# Substitutions in an antibody Fv against a Georgenia anti-anti-sigma factor

The target, an anti-anti-sigma factor from Georgenia (possibly a single domain of it): MPPGSGSADNAAPWSGSTAVLTAGDRTRLVLAGEVDASMNEELATCTTEITRLGQPLDVDVRNVTFMDSSVLAVIARLTQRLSGPVRVIGPSESVRFLLELTHLVDVIEILDEDPDA

The starting Fv, with heavy chain (HC) and light chain (LC) each numbered sequentially: VH: EVQLQQSGPELVKPGASVKMSCKASGYTFPVNLNHWNKQSHGKSLEWIGYILSLDVFKGYNHKFKGKATLTVDKSSSTAYMDVRTLTSEDSAVYYCGRQNILYGIYWGQGTTLTVSS VL: DVLMTQTPLSLPVSLGDQASISCRSSQTLLRGSGINFLEWYLQKPGQSPKLLIYKASNRQSGVPDRFSGSGSGTDFTLKISRVEAEDLGVYYCFQQRGVPSTFGGGTKLEIK

Modelled complex:
């Protein structure tokens, strides 16, 4: 029997994370990993907090490996609720394609690099 | 494989409304846009609009705004289209389509609408 | 609106011929992702349209390799290297770059 064969196998190959940060006069939603409907409660909490803060929003997707309609809906909803354009930082080719397919690119701003780096 | 089953043919009087359905079965991918298209007899296809979710992701061809209304029921994987204030110009075959990010649109079999006085 | 112009409107062929269908858009269909938002469909008589090519050049699963799509920006071509009887019907190009999405006028591929 190979050593260690059982313990790592129960780890989900996918995990997503969310964080809401403030940086000066902007809010930043940081997403990483595989972000999907399993995170709906987290995403709803983030959406509520970002809306309450009311500041201009950056959505950092540089470390997103997977994104589904749940995340796209959050971005779209925040675009409708906030007064300035939402900026999306570092989308992969596949994430950019999703934003283009859903026409979100027409109402957001895409940044290739972190403007606050 | 995704299969789309549309509701049966409709024969209606001018001035009425009709609600058509498009039920998907099989696997769905993380992002699925529901499209609707119209084809009048002997003519090219016209895109009516798309919907992903009720509150944020829908877009209409301006020619059909106020005429067609798109909705979805996520629990039953069914998309709907209401067409109101029917005239003979609305007589056509109506196709639904389901699109994922990897492929183009999979089409239903069509619903024939005949508006007759 | 993005206007889609297909030529020819009718394309009579003999079986085994090469066929070429042109689609020209009034605006570029290429976006920042590097993707052209252009699809090709075949509609056989009495049937719903069937996807042949997506993203301008990608063959859908199950589509024979005698079909190929090419082009970028505003000019796109669908080629059929050797036409078979099952290829007859009306071909449509379709763009999803803008809202509304729009179809070309169609090209009827038919026997001489």
């Amino acid at each position: 029997m190979p050593p260690g064969s059982g313990s790592a196998d129960n780890a989900a190959p996918w995990s997503g994370s969310t964080a809401v940060l403030t940086a000066g006069d902007r809010t930043r939603l940081v997403l990483a990993g595989e972000v999907d409907a399993s995170m709906n409660e987290e995403l709803a909490t983030c959406t509520t907090e970002i809306t309450r803060l009311g500041q201009p929003l950056d959505v950092d997707v540089r470390n997103v490996t997977f994104m589904d309609s749940s995340v796209l809906a959050v971005i779209a909803r925040l675009t409708q609720r906030l007064s300035g354009p939402v900026r999306v930082i570092g989308p992969s080719e596949s994430v950019r394609f999703l934003l283009e397919l859903t026409h979100l690119v027409d109402v957001i701003e895409i940044l290739d690099e972190d403007p606050d780096a | 494989e995704v299969q789309l089953q549309q509701s049966g043919p409709e024969l209606v009087k001018p001035g009425a409304s009709v609600k058509m359905s498009c039920k998907a079965s099989g696997y769905t991918f993380p992002v699925n846009l529901n499209h609707w298209n119209k084809q009048s007899h002997g003519k090219s296809l016209e895109w009516i609009g798309y919907i992903l979710s009720l509150d944020v992701f829908k877009g209409y061809n301006h020619k059909f705004k106020g005429k067609a209304t798109l909705t979805v029921d996520k629990s039953s994987s069914t998309a709907y289209m209401d067409v109101r204030t029917l005239t003979s110009e609305d007589s056509a075959v109506y196709y639904c389509g389901r699109q994922n990010i990897l492929y183009g649109i999979y089409w239903g079999q069509g619903t024939t609408l005949t508006v007759s006085s | 609106d993005v206007l889609m112009t297909q030529t020819p409107l009718s394309l009579p062929v003999s079986l085994g011929d090469q066929a070429s269908i042109s689609c020209r858009s009034s605006q570029t269909l290429l976006r920042g992702s590097g993707i052209n938002f252009l699809e090709w469909y075949l509609q056989k008589p009495g049937q719903s349209p069937k996807l042949l090519i997506y993203k301008a050049s990608n063959r859908q699963s199950g589509v024979p390799d005698r079909f190929s799509g090419s082009g970028s920006g505003t000019d796109f071509t669908l080629k059929i290297s050797r036409v078979e009887a099952e290829d007859l019907g009306v071909y449509y190009c379709f763009q999803q770059r803008g809202v509304p999405s729009t179809f070309g006028g169609g090209t009827k591929l038919e026997i001489k």

All structures and binding effects described here were predicted by computation, and none was measured.

## 1. HC Phe57→Ile

HC Phe57, in CDR-H2, rested against the target's Leu72, Ala73, Ala76, Thr102 and Leu104. With isoleucine there, the Fv was predicted to bind more tightly, and this design became the baseline.

HC Ile57 kept these contacts except the one with Leu104. A compact, branched side chain may have fitted this largely nonpolar helical surface more comfortably than a ring.

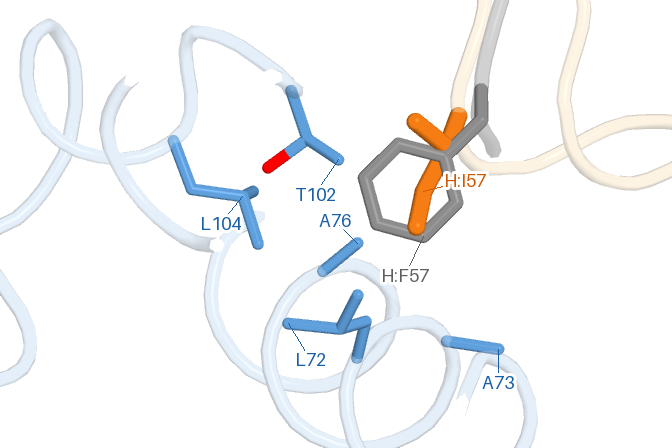
HC Phe57→Ile beside target Leu72, Ala73, Ala76, Thr102 and Leu104, with the old side chain in gray, the new one in orange and target residues in blue. Throughout, dashed lines are the polar contacts of just the one model drawn; the text follows the consensus of the predictions, so the two can differ.

## 2. LC Arg31→Ile

In CDR-L1, LC Arg31 lay against target Glu100 and formed a salt bridge with Asp106. The modelled interface deteriorated sharply when it became isoleucine, so the baseline stayed.

The variant had no reliable binding pose from which to read contacts. The likely problem was that a short, nonpolar side chain could not complement this acidic patch.

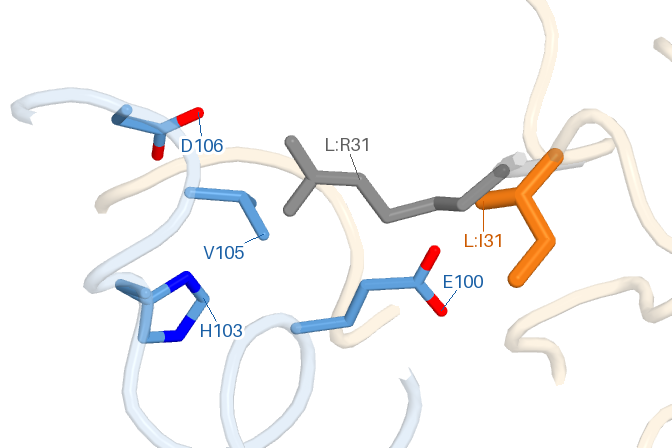
LC Arg31→Ile, overlaid on the earlier design's pose, near target Glu100, His103, Val105 and Asp106.

## 3. LC Arg31→Tyr

The same arginine, with its contacts to target Glu100 and Asp106, was next replaced by tyrosine. This design was predicted to bind far more weakly and was dropped.

Again, the Fv could not be placed with confidence. Tyrosine offers more reach than isoleucine and can donate a hydrogen bond, but neither is charged, which suggested that the positive charge mattered.

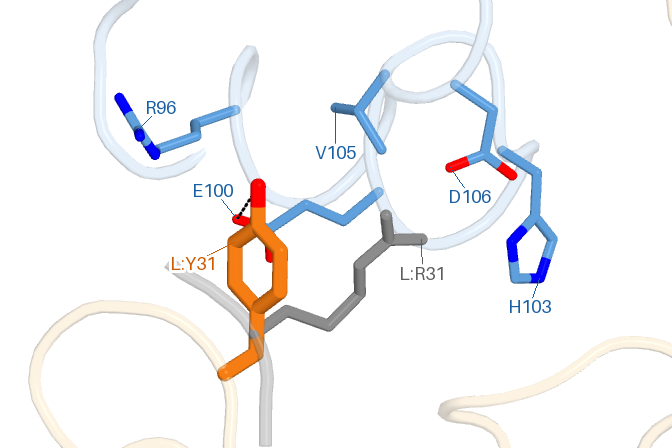
LC Arg31→Tyr with target Arg96, Glu100, His103, Val105 and Asp106.

## 4. LC Ser33→Leu

LC Ser33, also in CDR-L1, touched target Arg96 and hydrogen-bonded to Glu100 through both its backbone and its side chain. Leucine was predicted to bind more weakly and was not kept.

LC Leu33 spread across target Glu93, Arg96, Phe97 and Glu100, but the hydrogen bonds disappeared. LC Phe37 also lost contact with target Glu100, and HC Val31 with target Leu72. Extra nonpolar bulk was apparently a poor trade for hydrogen bonding to the carboxylate.

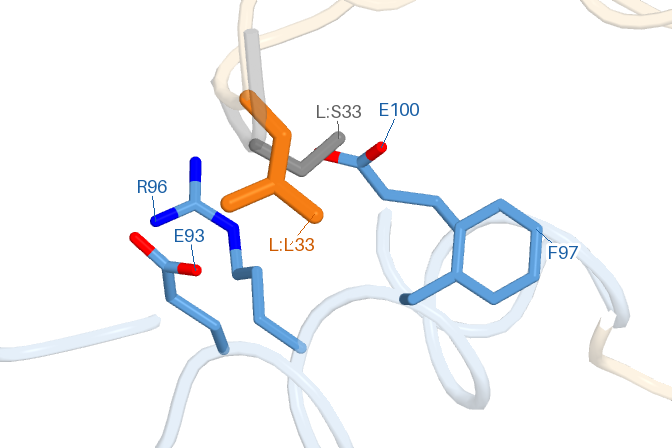
LC Ser33→Leu alongside target Glu93, Arg96, Phe97 and Glu100.

## 5. LC Phe37→Trp

The ring of LC Phe37, in CDR-L1, sat against target Phe97, Glu100 and Leu101. Enlarging it to tryptophan left predicted binding about the same, and phenylalanine was retained.

LC Trp37 preserved those contacts and added a hydrogen bond to Glu100, while HC Gln99 gained contact with target Leu101. Since Glu100 already had hydrogen-bonding partners, another may have added little.

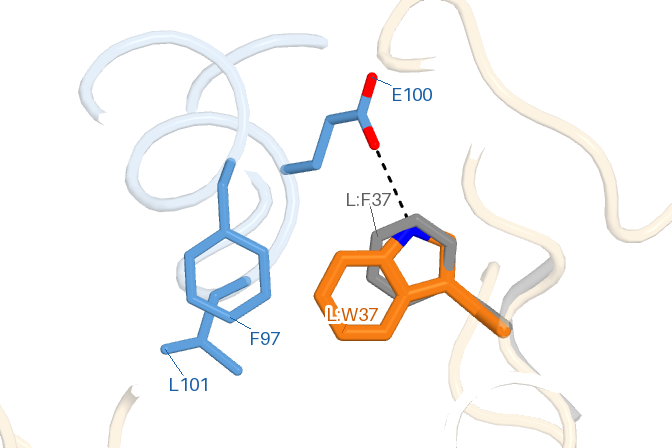
LC Phe37→Trp against target Phe97, Glu100 and Leu101.

## 6. HC Leu54→Glu

HC Leu54, in CDR-H2, had no consistent contact with the target. On substitution with glutamate, the modelled interface improved, and the design became the new baseline.

HC Glu54 made no consistent contact either, so direct interactions did not explain the gain. Replacing an exposed hydrophobic group, or adding negative charge in the general vicinity of target Arg77, might have helped.

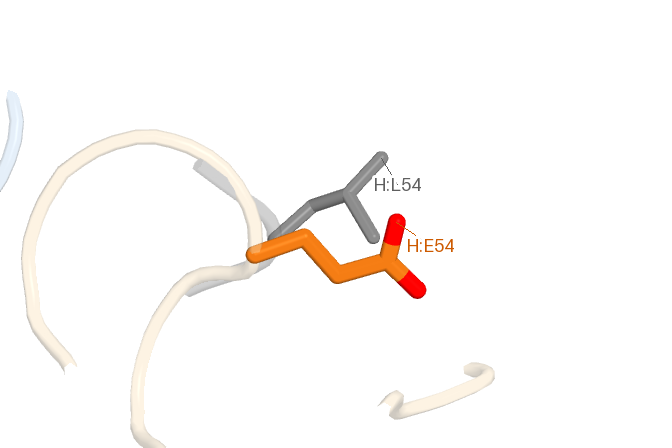
HC Leu54→Glu, with no target residue near enough to be drawn.

## 7. HC Leu52→Asp

HC Leu52, in the same loop, leaned on target Ser69. With aspartate in its place, the Fv was predicted to bind more weakly, so leucine stayed.

HC Asp52 only grazed target Ser69 and Ala73. HC Glu54 gained contact with target Ala73 and a salt bridge to Arg77, while HC Val56 lost target Gln80 and HC Ile101 lost target Phe97. A carboxylate partly shielded from water, with no positive partner, may have cost more than the new salt bridge returned.

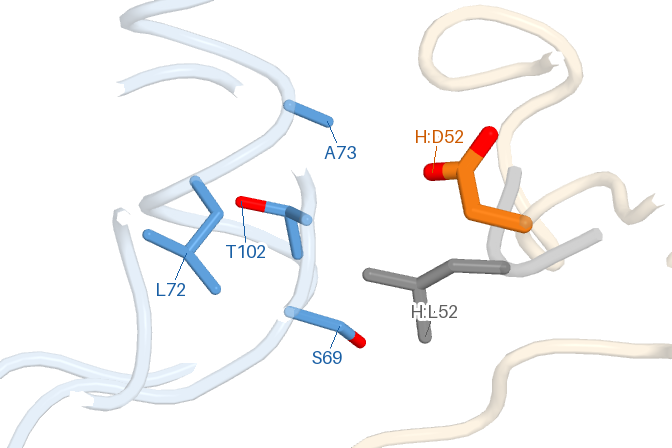
HC Leu52→Asp near target Ser69, Leu72, Ala73 and Thr102.

## 8. LC Phe37→Trp, with HC Glu54 present

This substitution was repeated on the updated baseline, where LC Phe37 still touched target Phe97, Glu100 and Leu101. The modelled interface was essentially unchanged in quality, and the baseline stood.

Tryptophan again kept those contacts and hydrogen-bonded to Glu100, while HC Val56 lost contact with target Gln80. Either aromatic ring seemed able to cover this patch.

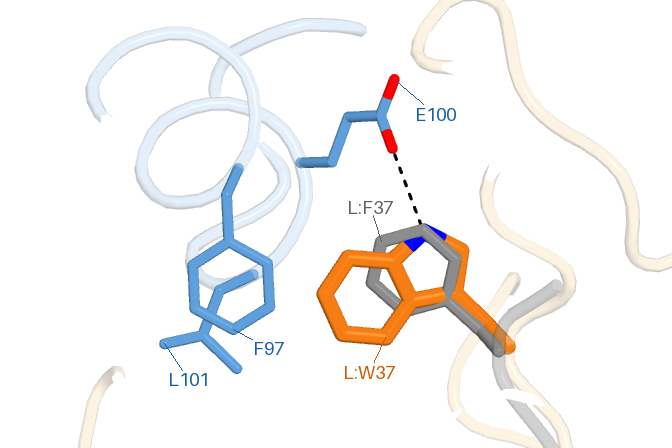
LC Phe37→Trp in the HC Glu54 background, with target Phe97, Glu100 and Leu101.

## 9. HC Leu52→Ile

Here HC Leu52, the neighbour of target Ser69, was exchanged for its isomer. Predicted binding hardly moved, and the substitution was not carried forward.

HC Ile52 merely brushed Ser69; HC Val56 lost target Gln80, and HC Ile57 lost target Thr102. Since both isoleucine and aspartate loosened the Ser69 contact, the penalty for aspartate more probably came from its charge or polarity.

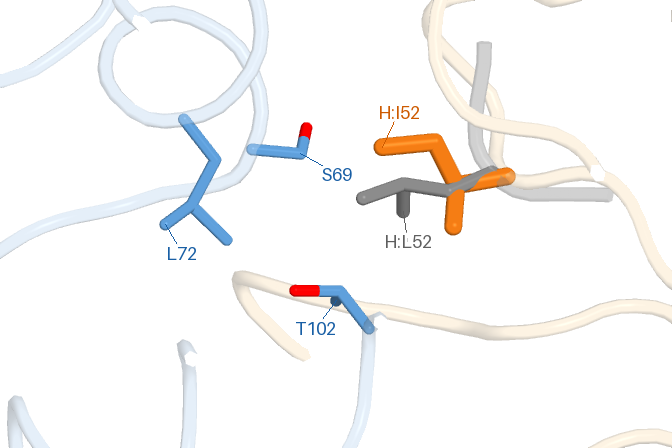
HC Leu52→Ile near target Ser69, Leu72 and Thr102.

## 10. HC Pro30→Tyr

HC Pro30, in CDR-H1, nestled against target Phe66 and Asp68, and its backbone hydrogen-bonded to that of Ser69. The tyrosine variant was predicted to bind about as tightly, and proline remained.

HC Tyr30 lost the packing against Phe66 and Asp68, but kept the backbone pairing and made a further hydrogen bond from its backbone to Ser69. The loss and gain may have cancelled, or the main chain may have mattered more than the side chain.

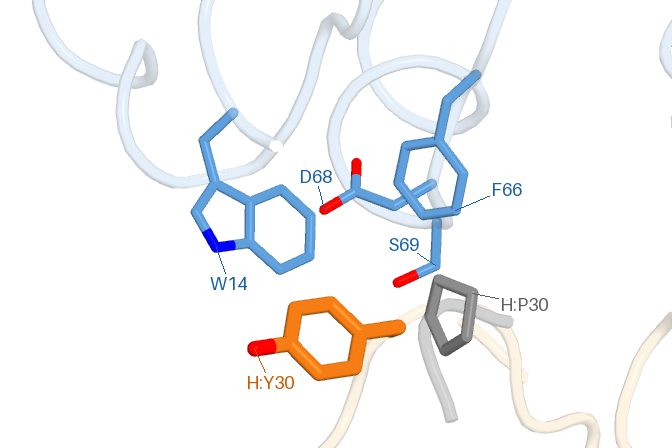
HC Pro30→Tyr with target Trp14, Phe66, Asp68 and Ser69.

## 11. HC Ser53→Pro

HC Ser53, in CDR-H2, made only glancing contact with target Ala73 and Arg77. Proline improved the modelled interface and joined the baseline.

HC Pro53 had no persistent target contact itself, but neighbouring HC Glu54 now lay against target Ser69 and Ser70 and hydrogen-bonded to Ser69. HC Leu52 gave up target Ser69, and HC Val56 gave up target Gln80. Proline restricts the backbone, so it plausibly favored a loop shape that presented the glutamate to these serines.

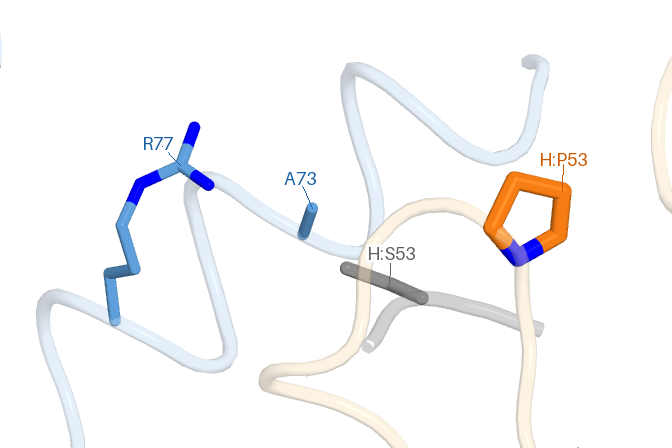
HC Ser53→Pro near target Ala73 and Arg77.

## 12. LC Ser101→Phe

LC Ser101, in CDR-L3, had no lasting contact with the target. With phenylalanine, the design was predicted to bind much more weakly and was discarded.

The ring reached target His103, and HC Ile101 gained contact with target Leu101, while HC Val31 lost target Leu72. These shifts did not account for so large a drop. One possibility was that the ring crowded the region where the HC and LC loops meet.

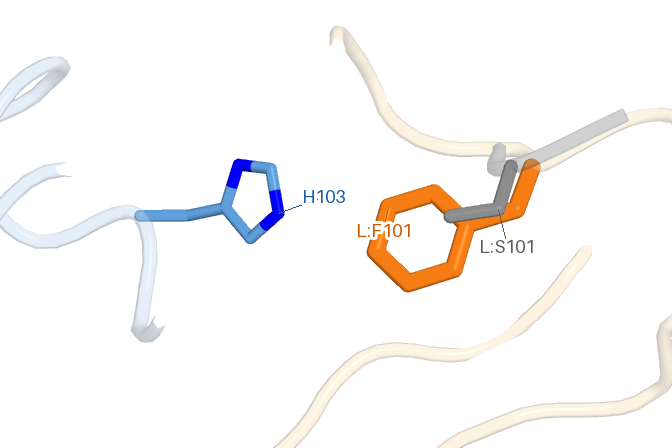
LC Ser101→Phe next to target His103.

## 13. HC Gln99→Val

In the baseline, HC Gln99 of CDR-H3 just skimmed target Leu101. The modelled interface deteriorated with valine, so glutamine was kept.

HC Val99 did settle against Leu101, and HC Leu52 and HC Tyr103 gained contacts with target Thr102 and Phe97, respectively. However, HC Ile57 lost target Thr102, LC Ser33 lost target Phe97, and LC Phe37 lost target Leu101. Branching close to the backbone may have disturbed how the surrounding loops sat.

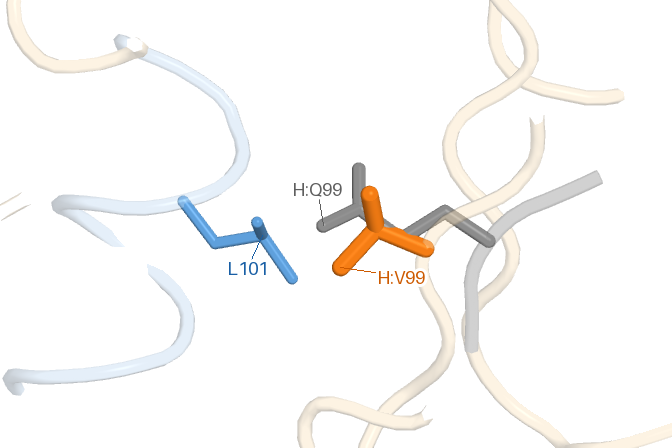
HC Gln99→Val beside target Leu101.

## 14. LC Leu29→Val

LC Leu29, in CDR-L1, did not regularly touch the target. Shortening it to valine made no real difference to predicted binding, and the baseline was retained.

LC Val29 also stayed clear of the target, although LC Ser33 lost contact with target Phe97. This position probably supported the loop, which either aliphatic residue could do.

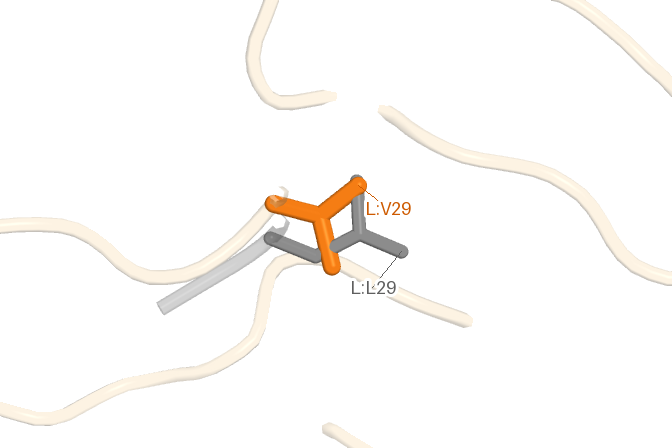
LC Leu29→Val, with no target residue within drawing range.

## The resulting Fv

Design 11 was the best overall, carrying HC Ser53→Pro, Leu54→Glu and Phe57→Ile, all in CDR-H2. It was predicted to bind far more tightly than the starting Fv, with a confidently modelled interface.

Its sequence: VH: EVQLQQSGPELVKPGASVKMSCKASGYTFPVNLNHWNKQSHGKSLEWIGYILPEDVIKGYNHKFKGKATLTVDKSSSTAYMDVRTLTSEDSAVYYCGRQNILYGIYWGQGTTLTVSS VL: DVLMTQTPLSLPVSLGDQASISCRSSQTLLRGSGINFLEWYLQKPGQSPKLLIYKASNRQSGVPDRFSGSGSGTDFTLKISRVEAEDLGVYYCFQQRGVPSTFGGGTKLEIK

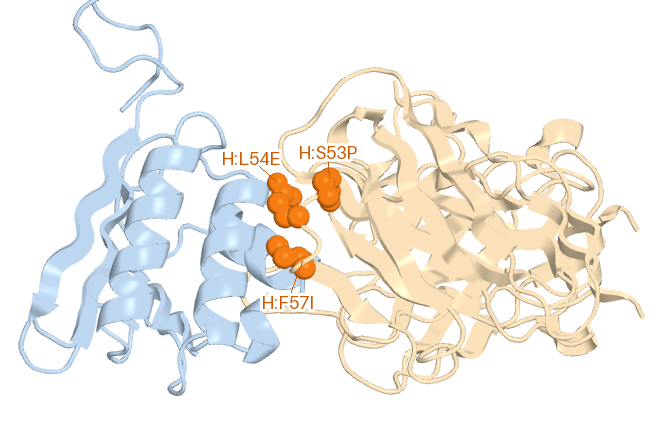
The final complex, with the target in pale blue, the Fv in pale orange and side chains that differ from the start as orange spheres.

## What this target wants from a binder

The predictions favored nonpolar cover over the target's helices. HC Ile57, preferred to phenylalanine, lay on target Leu72, Ala73, Ala76 and Thr102, with HC Val56 alongside. Target Phe97, Leu98 and Leu101 were covered between HC Val31, Leu33 and Ile101 and LC Ile35 and Phe37, where tryptophan served equally well.

At the polar edges, the predictions favored a positive charge at LC position 31 for target Asp106 and a small hydrogen-bonding residue at LC position 33 for target Glu100. Target Ser69 was held by the backbone of HC Pro30 and by HC Glu54, which also reached Ser70 once proline preceded it.

They disfavored uncharged replacements for LC Arg31, leucine at LC position 33, a bulky ring at LC position 101, aspartate at HC position 52 and valine at HC position 99. New contacts alone were a poor guide, since several designs gained them and were still predicted to bind more weakly.